Engineer: We start with a 72-residue minibinder against a barstar (barnase inhibitor) domain-containing protein.

Target: MSSRWNGSTDQVVVCSRSALVELAAVLPAAGRFVVARLDGTRMTDADHAFYEFSDALFFPGYFGWNWAALSDCLRDLNWLPADGYLIVVENAPRVLSSSAEDRHTLFRILSQAVHHWASPFGQPEFTVLLLCDRDDEAALLRQEIARADDGTPHSGDRRGLQRHQG

Starting binder: SKKKFIIFPNPEELEKWSTKFVEEAKDDWREDIRESNLSEEEKKKEIAEVDKLEKMFLKKMEEKKEAYEAAQ

A model of the two together, with the target as the first chain:
């Protein structure tokens, strides 16, 4: 088993048409899996994004319809016990295209969820796959994901936090 | 009406879905190449590349299936 836990589960995966062979590394072949397909064209603003995730992943009634609640649900998923989760976002370039702030926030939450589930042992697989048609779209999405993938801030530098994106 | 949510209770159904998902994506890509403004020679070259990528994908999926069966 090559570095599935270190490679594809460390980051949100972006896949254009030319990279379809790479899907073999992230598509499940065994086990009980939940596959949720989300449509980026339906995520026109934050509320529609919350609805798309809630509908696709069957969020429980206590879902609070805000970014923190979305993050909590994606890190929990106890109402959908599985060996793994595959969240496929189709038309990913269209996700929240009218709000750079909301788009950045969503990508950060997705990256944080991927990191949460990437523990070495005993947790289900958790994969987020962003699909697009063109390689230039994929390159931009990867840059956006990298900028949003922020991890824990340095403890000694909270007042003027800066992040290297490359 | 358009539920995009699927639970796969067994590995065979998940493998079939995954393979069909990629096959459909490759078919759409071939059709876009055929309808493009590329020369006929360029179209043949691009379709051959799609075919090669599909073969590599199917080989990887078979390797995963064999690993699963060996773990039973």
């Amino acid at each position: 088993m090559s570095s599935r836990w270190n490679g594809s589960t460390d980051q949100v995966v972006v896949c254009s048409r030319s990279a379809l062979v790479e899907l073999a590394a992230v598509l499940p072949a065994a086990g009980r899996f939940v596959v949720a397909r989300l449509d980026g064209t339906r995520m026109t603003d934050a509320d529609h994004a919350f609805y798309e995730f809630s509908d696709a992943l069957f969020f429980p009634g206590y879902f609070g319809w805000n970014w923190a609640a979305l993050s909590d649900c994606l890190r929990d998923l106890n109402w959908l016990p599985a060996d793994g989760y595959l969240i496929v976002v189709e038309n990913a370039p269209r996700v929240l295209s009218s709000s750079a702030e909301d788009r950045h926030t969503l990508f950060r939450i997705l990256s944080q969820a991927v990191h949460h589930w990437a523990s070495p042992f005993g947790q289900p697989e958790f994969t987020v796959l962003l699909l697009c048609d063109r390689d230039d779209e994929a390159a931009l999405l990867r840059q956006e994901i990298a900028r949003a993938d922020d991890g824990t801030p340095h403890s000694g530098d909270r007042r003027g936090l800066q992040r290297h994106q490359g | 009406s358009k539920k995009k949510f699927i639970i796969f209770p067994n590995p065979e159904e998940l493998e079939k879905w995954s393979t069909k998902f990629v096959e459909e994506a490759k078919d759409d890509w071939r059709e876009d190449i055929r309808e493009s403004n590329l020369s006929e020679e360029e179209k043949k070259k691009e379709i051959a590349e799609v075919d090669k990528l599909e073969k590599m994908f199917l080989k990887k999926m078979e390797e995963k299936k064999e690993a699963y069966e060996a773990a039973q």

How does it sit?

Analyst: The binder's Lys4, Ile6 and Phe8 form backbone hydrogen bonds along a target strand, at Arg37, Val35 and Phe33. Its first helix stretches from target Ala30 to Arg17, and its second covers target Val21 and Ala24. These structures are modeled, so every effect on binding is a prediction, not a measurement.

Engineer: Round one changes binder tryptophan 29 to asparagine. The tryptophan rests against target Arg17 and Ser18. What happens?

Analyst: Predicted binding is reduced. No reliable bound arrangement emerges, perhaps because asparagine cannot replace the ring's broad surface.

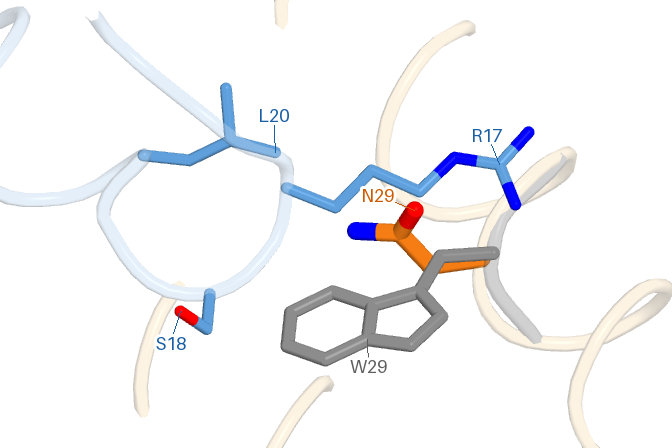
Tryptophan 29 (gray) to asparagine (orange), overlaid on the earlier pose beside target Arg17, Ser18 and Leu20 (blue). These views use one predicted model apiece and draw its polar contacts as dashes; some don't hold up in repeat predictions, and the text doesn't count them.

Engineer: What about leucine 14 to proline? The leucine touches target Pro28 and Phe33.

Analyst: Predicted binding is weaker, and the binder's placement becomes uncertain. Proline lacks a backbone amide hydrogen and probably disturbs the first helix.

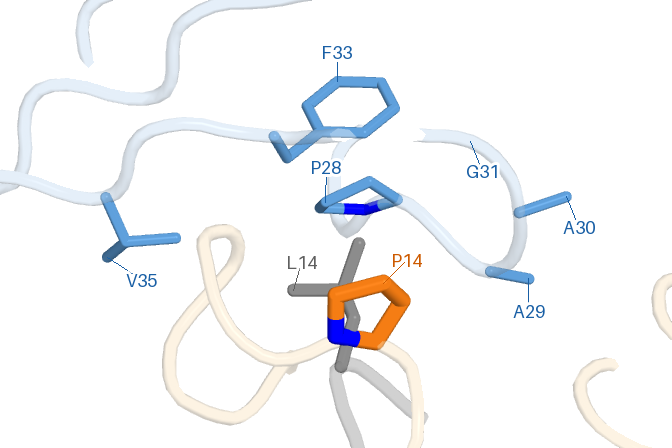
Leucine 14 to proline, overlaid on the earlier pose near target Pro28 and Phe33.

Engineer: And proline 9 to phenylalanine, in a loop that grazes target Arg32?

Analyst: Predicted binding is essentially unchanged, so the starting design remains the current lead. The ring lies against target Arg32, and binder Leu14 reaches target Ala30, apparently to little effect.

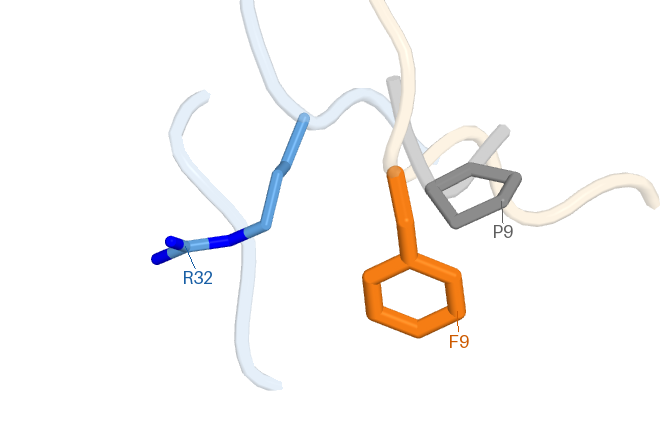
Proline 9 to phenylalanine, beside target Arg32.

Engineer: Next is phenylalanine 8 to leucine. This strand residue pairs with target Phe33 and leans on Val35.

Analyst: Predicted binding is much stronger, making this the current lead. Both contacts persist. Binder Ile6 gains packing against target Val35, and binder Leu14 against target Ala29, though binder Asp32 nears the like-charged target Asp133. Leucine may let the strand settle more snugly than the bulkier ring does.

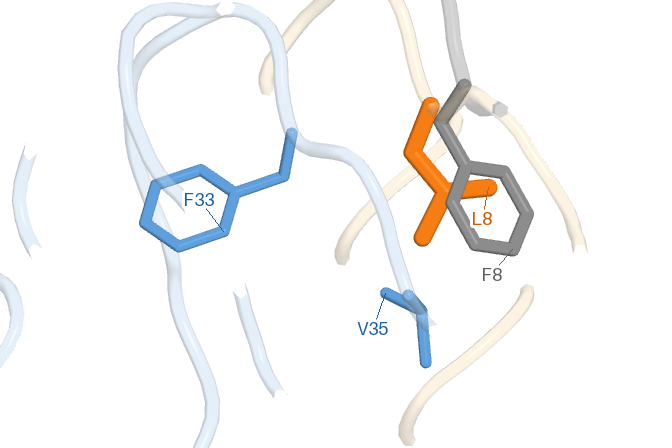
Phenylalanine 8 to leucine, with target Phe33 and Val35.

Engineer: From that lead, what does leucine 8 to alanine do at the same contacts?

Analyst: It reduces predicted binding. The backbone pairing survives, but position 8 loses target Val35, and binder Phe57 loses target Leu23. Alanine is probably too short to fill the space.

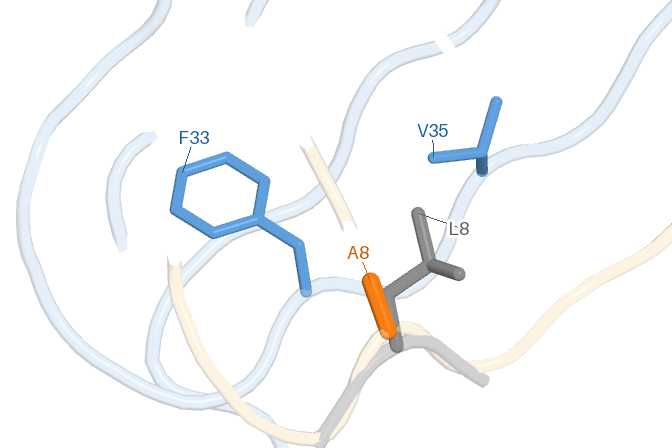
Leucine 8 to alanine, with target Phe33 and Val35.

Engineer: How about lysine 4 to leucine? Besides its backbone bond, the lysine forms salt bridges with target Glu52 and Asp55, near the positive Arg42.

Analyst: Predicted binding is far weaker, with no dependable placement. Leucine cannot form those salt bridges, which likely help anchor the binder.

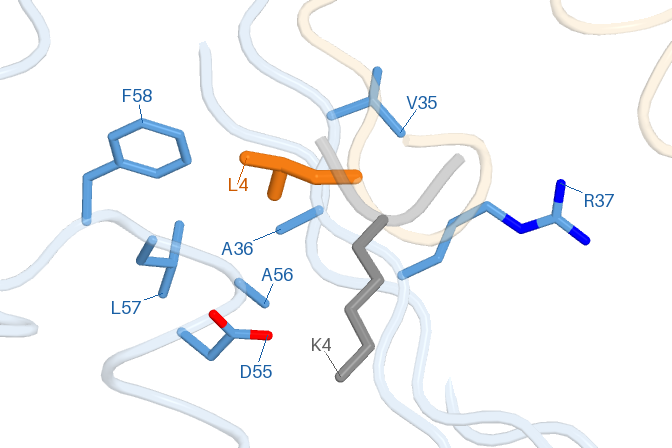
Lysine 4 to leucine, overlaid on the earlier pose near target Arg37, Asp55 and Ala56.

Engineer: Round seven pairs asparagine 10 to glutamine with leucine 53 to arginine. The asparagine brushes target Gly31, while the leucine, on the second helix, meets target Ser18 and Val21.

Analyst: Together they sharply reduce predicted binding. Binder Gln10 has no lasting contact, while binder Arg53 hydrogen-bonds to target Ser18's backbone and touches Leu20 and Val21. The binder's first helix gains contacts, but its strand loses packing against target Arg32 and Val35. A charge beside nonpolar residues may be costly, though neither mutation is tested alone.

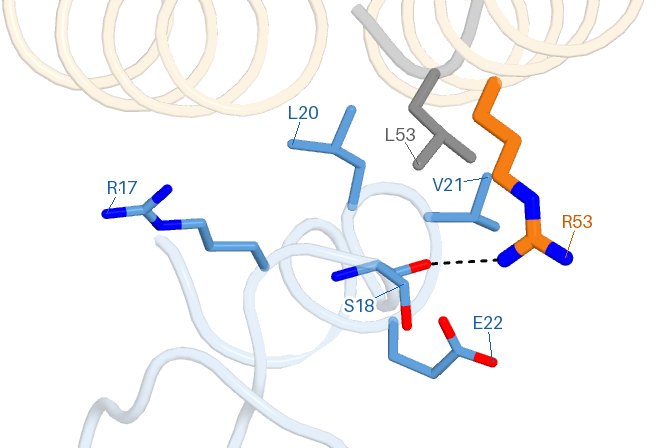
Leucine 53 to arginine, with target Ser18, Leu20 and Val21.

Engineer: And phenylalanine 21 to glutamine? The ring extends from the first helix to target Arg37, Val88 and Leu131.

Analyst: Predicted binding is greatly reduced, and no convincing complex forms. A polar amide probably suits that largely hydrophobic patch poorly.

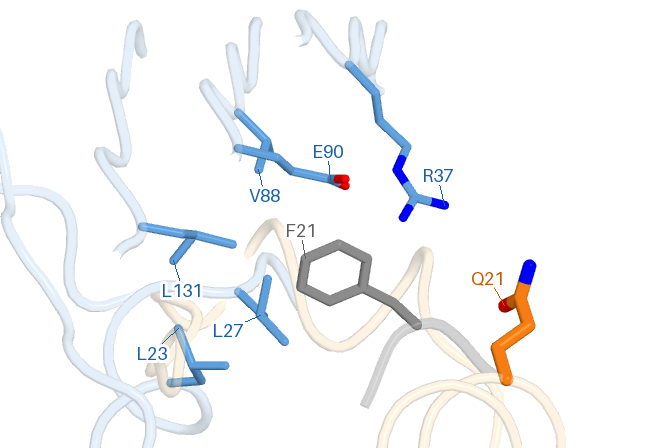
Phenylalanine 21 to glutamine, overlaid on the earlier pose near target Arg37, Val88 and Leu131.

Engineer: Leucine 14 to proline comes up again, now in the current lead, where the leucine contacts target Pro28, Ala29, Ala30 and Phe33.

Analyst: Here predicted binding is much weaker. Placement is again uncertain, consistent with proline disrupting the helix.

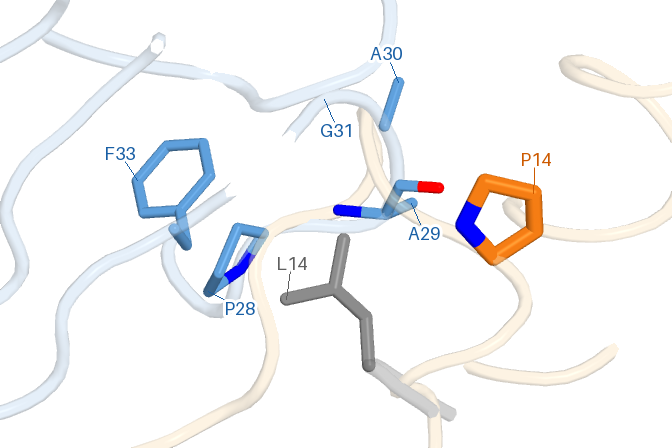
Leucine 14 to proline, overlaid on the earlier pose by target Pro28, Ala29, Ala30 and Phe33.

Engineer: What about leucine 14 to asparagine, facing those same residues?

Analyst: Predicted binding is improved, and the mutation is kept. Asparagine still touches target Pro28 and Ala29, and adds hydrogen bonds to the target backbone at Ala29 and Gly31. Binder Leu8 and Trp17 also reach target Pro28. The amide likely satisfies exposed backbone groups in this loop, which leucine cannot.

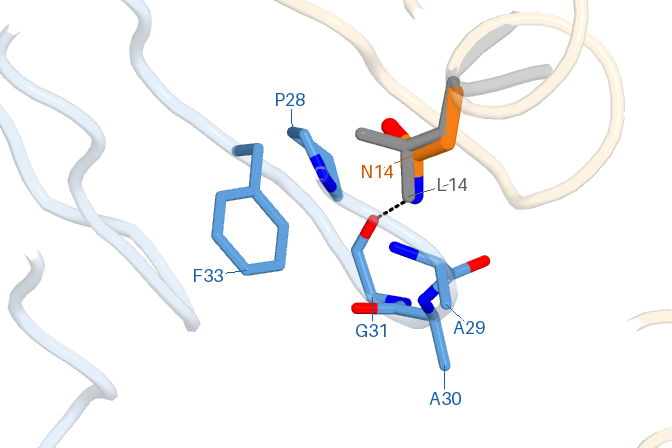
Leucine 14 to asparagine, with target Pro28, Ala29 and Gly31.

Engineer: Next, tryptophan 29 to aspartate, replacing the ring against target Arg17 and Ser18.

Analyst: That leaves predicted binding far weaker. Aspartate forms a salt bridge with target Arg17, but both it and binder Leu53 lose target Ser18. As with asparagine here, a small polar group seems a poor substitute for a large ring.

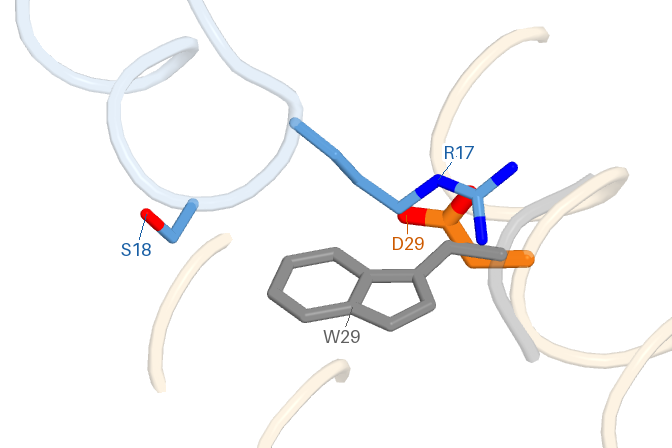
Tryptophan 29 to aspartate, with target Arg17 and Ser18.

Engineer: Round twelve combines lysine 4 to glutamate with leucine 8 to valine. The lysine bridges to target Glu52 and Asp55, and the leucine now nestles against target Pro28, Phe33 and Val35.

Analyst: Predicted binding is heavily reduced. Glutamate trades those bridges for one with target Arg37, and valine keeps only the backbone pairing. Either the charge reversal or the lost packing could be responsible, or both.

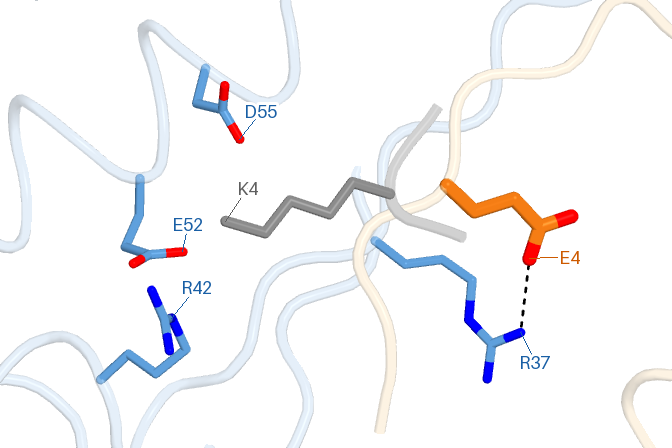
Lysine 4 to glutamate, with target Arg37, Arg42, Glu52 and Asp55.

Engineer: What if phenylalanine 21 to glutamine accompanies leucine 53 to tyrosine? The phenylalanine covers target Leu27, Arg37, Val88 and Leu131, and the leucine touches target Ser18.

Analyst: The pair has much weaker predicted binding. Glutamine retains only target Leu27, while tyrosine lies on target Leu20 and Val21. The glutamine mutation was very costly alone, so it may explain this, leaving tyrosine's effect unclear.

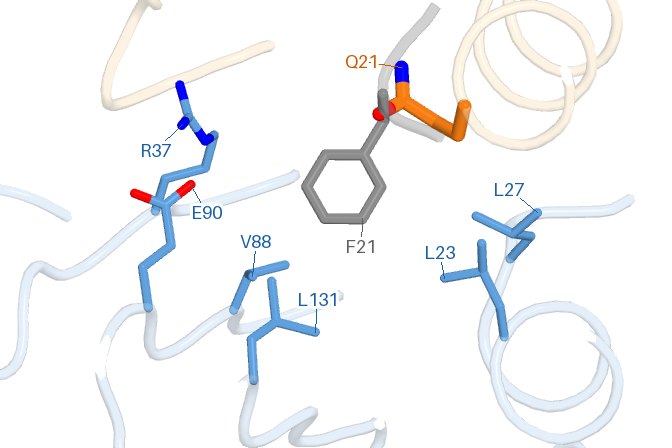
Phenylalanine 21 to glutamine, with target Leu27, Arg37, Val88 and Leu131.

Engineer: And tryptophan 17 to arginine? That first-helix ring contacts target Pro28, Val35 and Leu86.

Analyst: Predicted binding is greatly reduced, without a trustworthy bound position. Arginine presumably puts a charge where the target offers nonpolar surface.

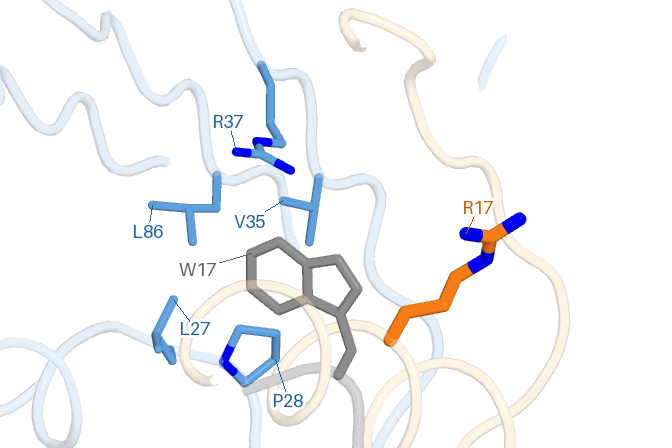
Tryptophan 17 to arginine, overlaid on the earlier pose near target Pro28, Val35 and Leu86.

Engineer: Round fifteen changes glutamate 15 to leucine and lysine 26 to phenylalanine, both on the first helix. The glutamate has no consistent contact, and the lysine lies against target Leu20.

Analyst: Predicted binding is far stronger, and both mutations enter the current lead. Leucine reaches target Ala29, and phenylalanine covers target Leu20. Binder Val22 and Ala25 pick up target Leu23 and Leu20 respectively, although binder Asn14 loses its hydrogen bond to target Ala29. Broader hydrophobic coverage is a plausible reason, but the credit cannot be divided.

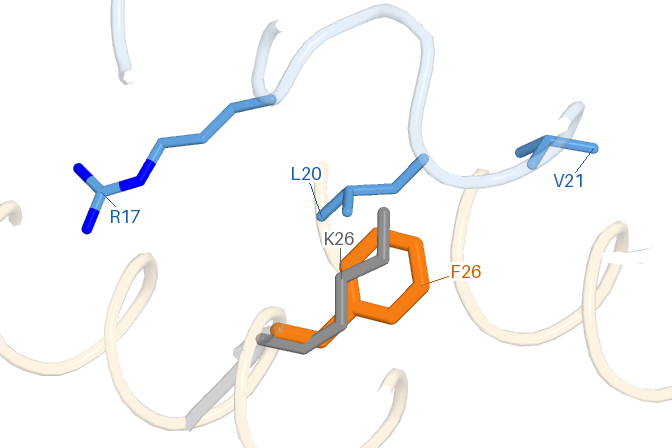
Lysine 26 to phenylalanine, with target Arg17, Leu20 and Val21.

Engineer: How about proline 9 to glutamate with methionine 56 to glutamate? The proline skims target Gly31 and Arg32, and the methionine meets target Val21.

Analyst: Predicted binding is about the same, so neither is kept. Binder Glu9 forms a salt bridge with target Arg32, and binder Glu56 still touches target Val21. The effects may be small or may cancel.

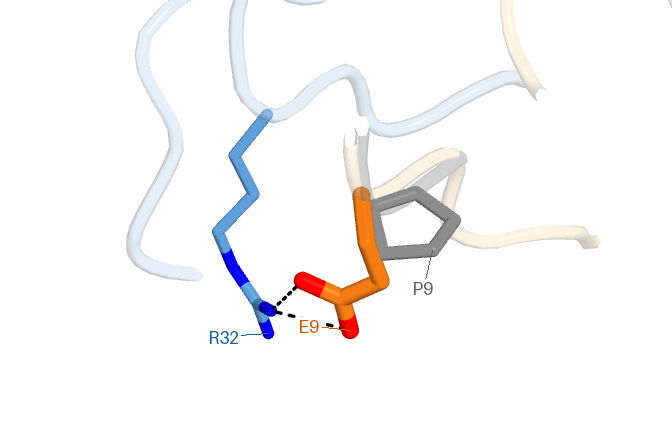
Proline 9 to glutamate, beside target Arg32.

Engineer: And alanine 67 to lysine, at a second-helix position without regular target contact?

Analyst: Predicted binding is effectively unchanged, and the current lead stands. Lysine finds no stable partner either, probably because it lies outside the interface.

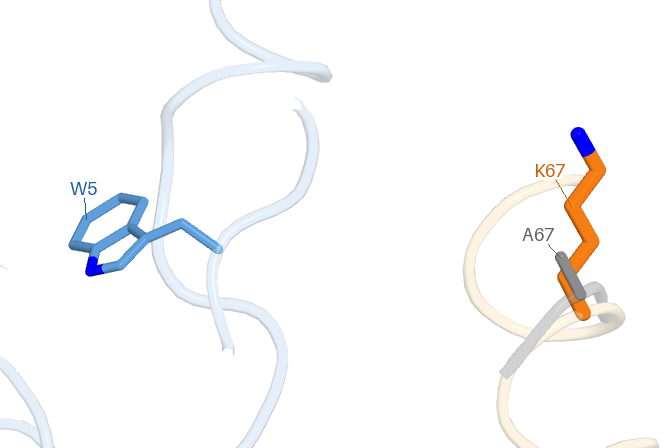
Alanine 67 to lysine, with target Trp5.

Engineer: Which design ranks best overall?

Analyst: The one carrying phenylalanine 8 to leucine, leucine 14 to asparagine, glutamate 15 to leucine and lysine 26 to phenylalanine. Its predicted binding is far stronger than the starting design's, and its interface is modeled with confidence.

Final binder: SKKKFIILPNPEENLKWSTKFVEEAFDDWREDIRESNLSEEEKKKEIAEVDKLEKMFLKKMEEKKEAYEAAQ

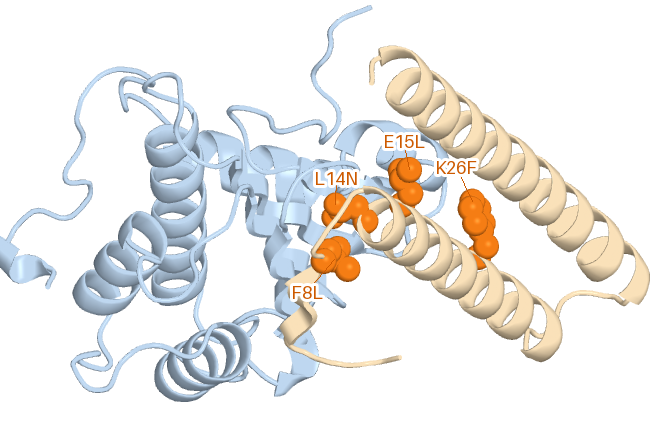
The final complex, with the target pale blue, the binder pale orange and the mutated side chains as orange spheres.

Engineer: So what does this target want from a binder?

Analyst: The predictions favor backbone pairing along target Phe33 to Arg37, with binder Lys4 facing target Glu52 and Asp55. At binder position 8, a medium-sized leucine suits target Val35 better than phenylalanine or alanine. At 14, asparagine offers hydrogen bonding to the target's loop backbone.

They also favor large aromatics along the first helix: binder Trp17 over target Val35 and Leu86, binder Phe21 over target Val88 and Leu131, and binder Trp29 against target Arg17. Binder Leu15 and Phe26, taken as a pair, extend that nonpolar face over target Ala29 and Leu20.

They argue against proline at binder position 14, removing the positive charge at 4, and replacing the aromatics at 17, 21 or 29 with polar or charged side chains, even when a new salt bridge results.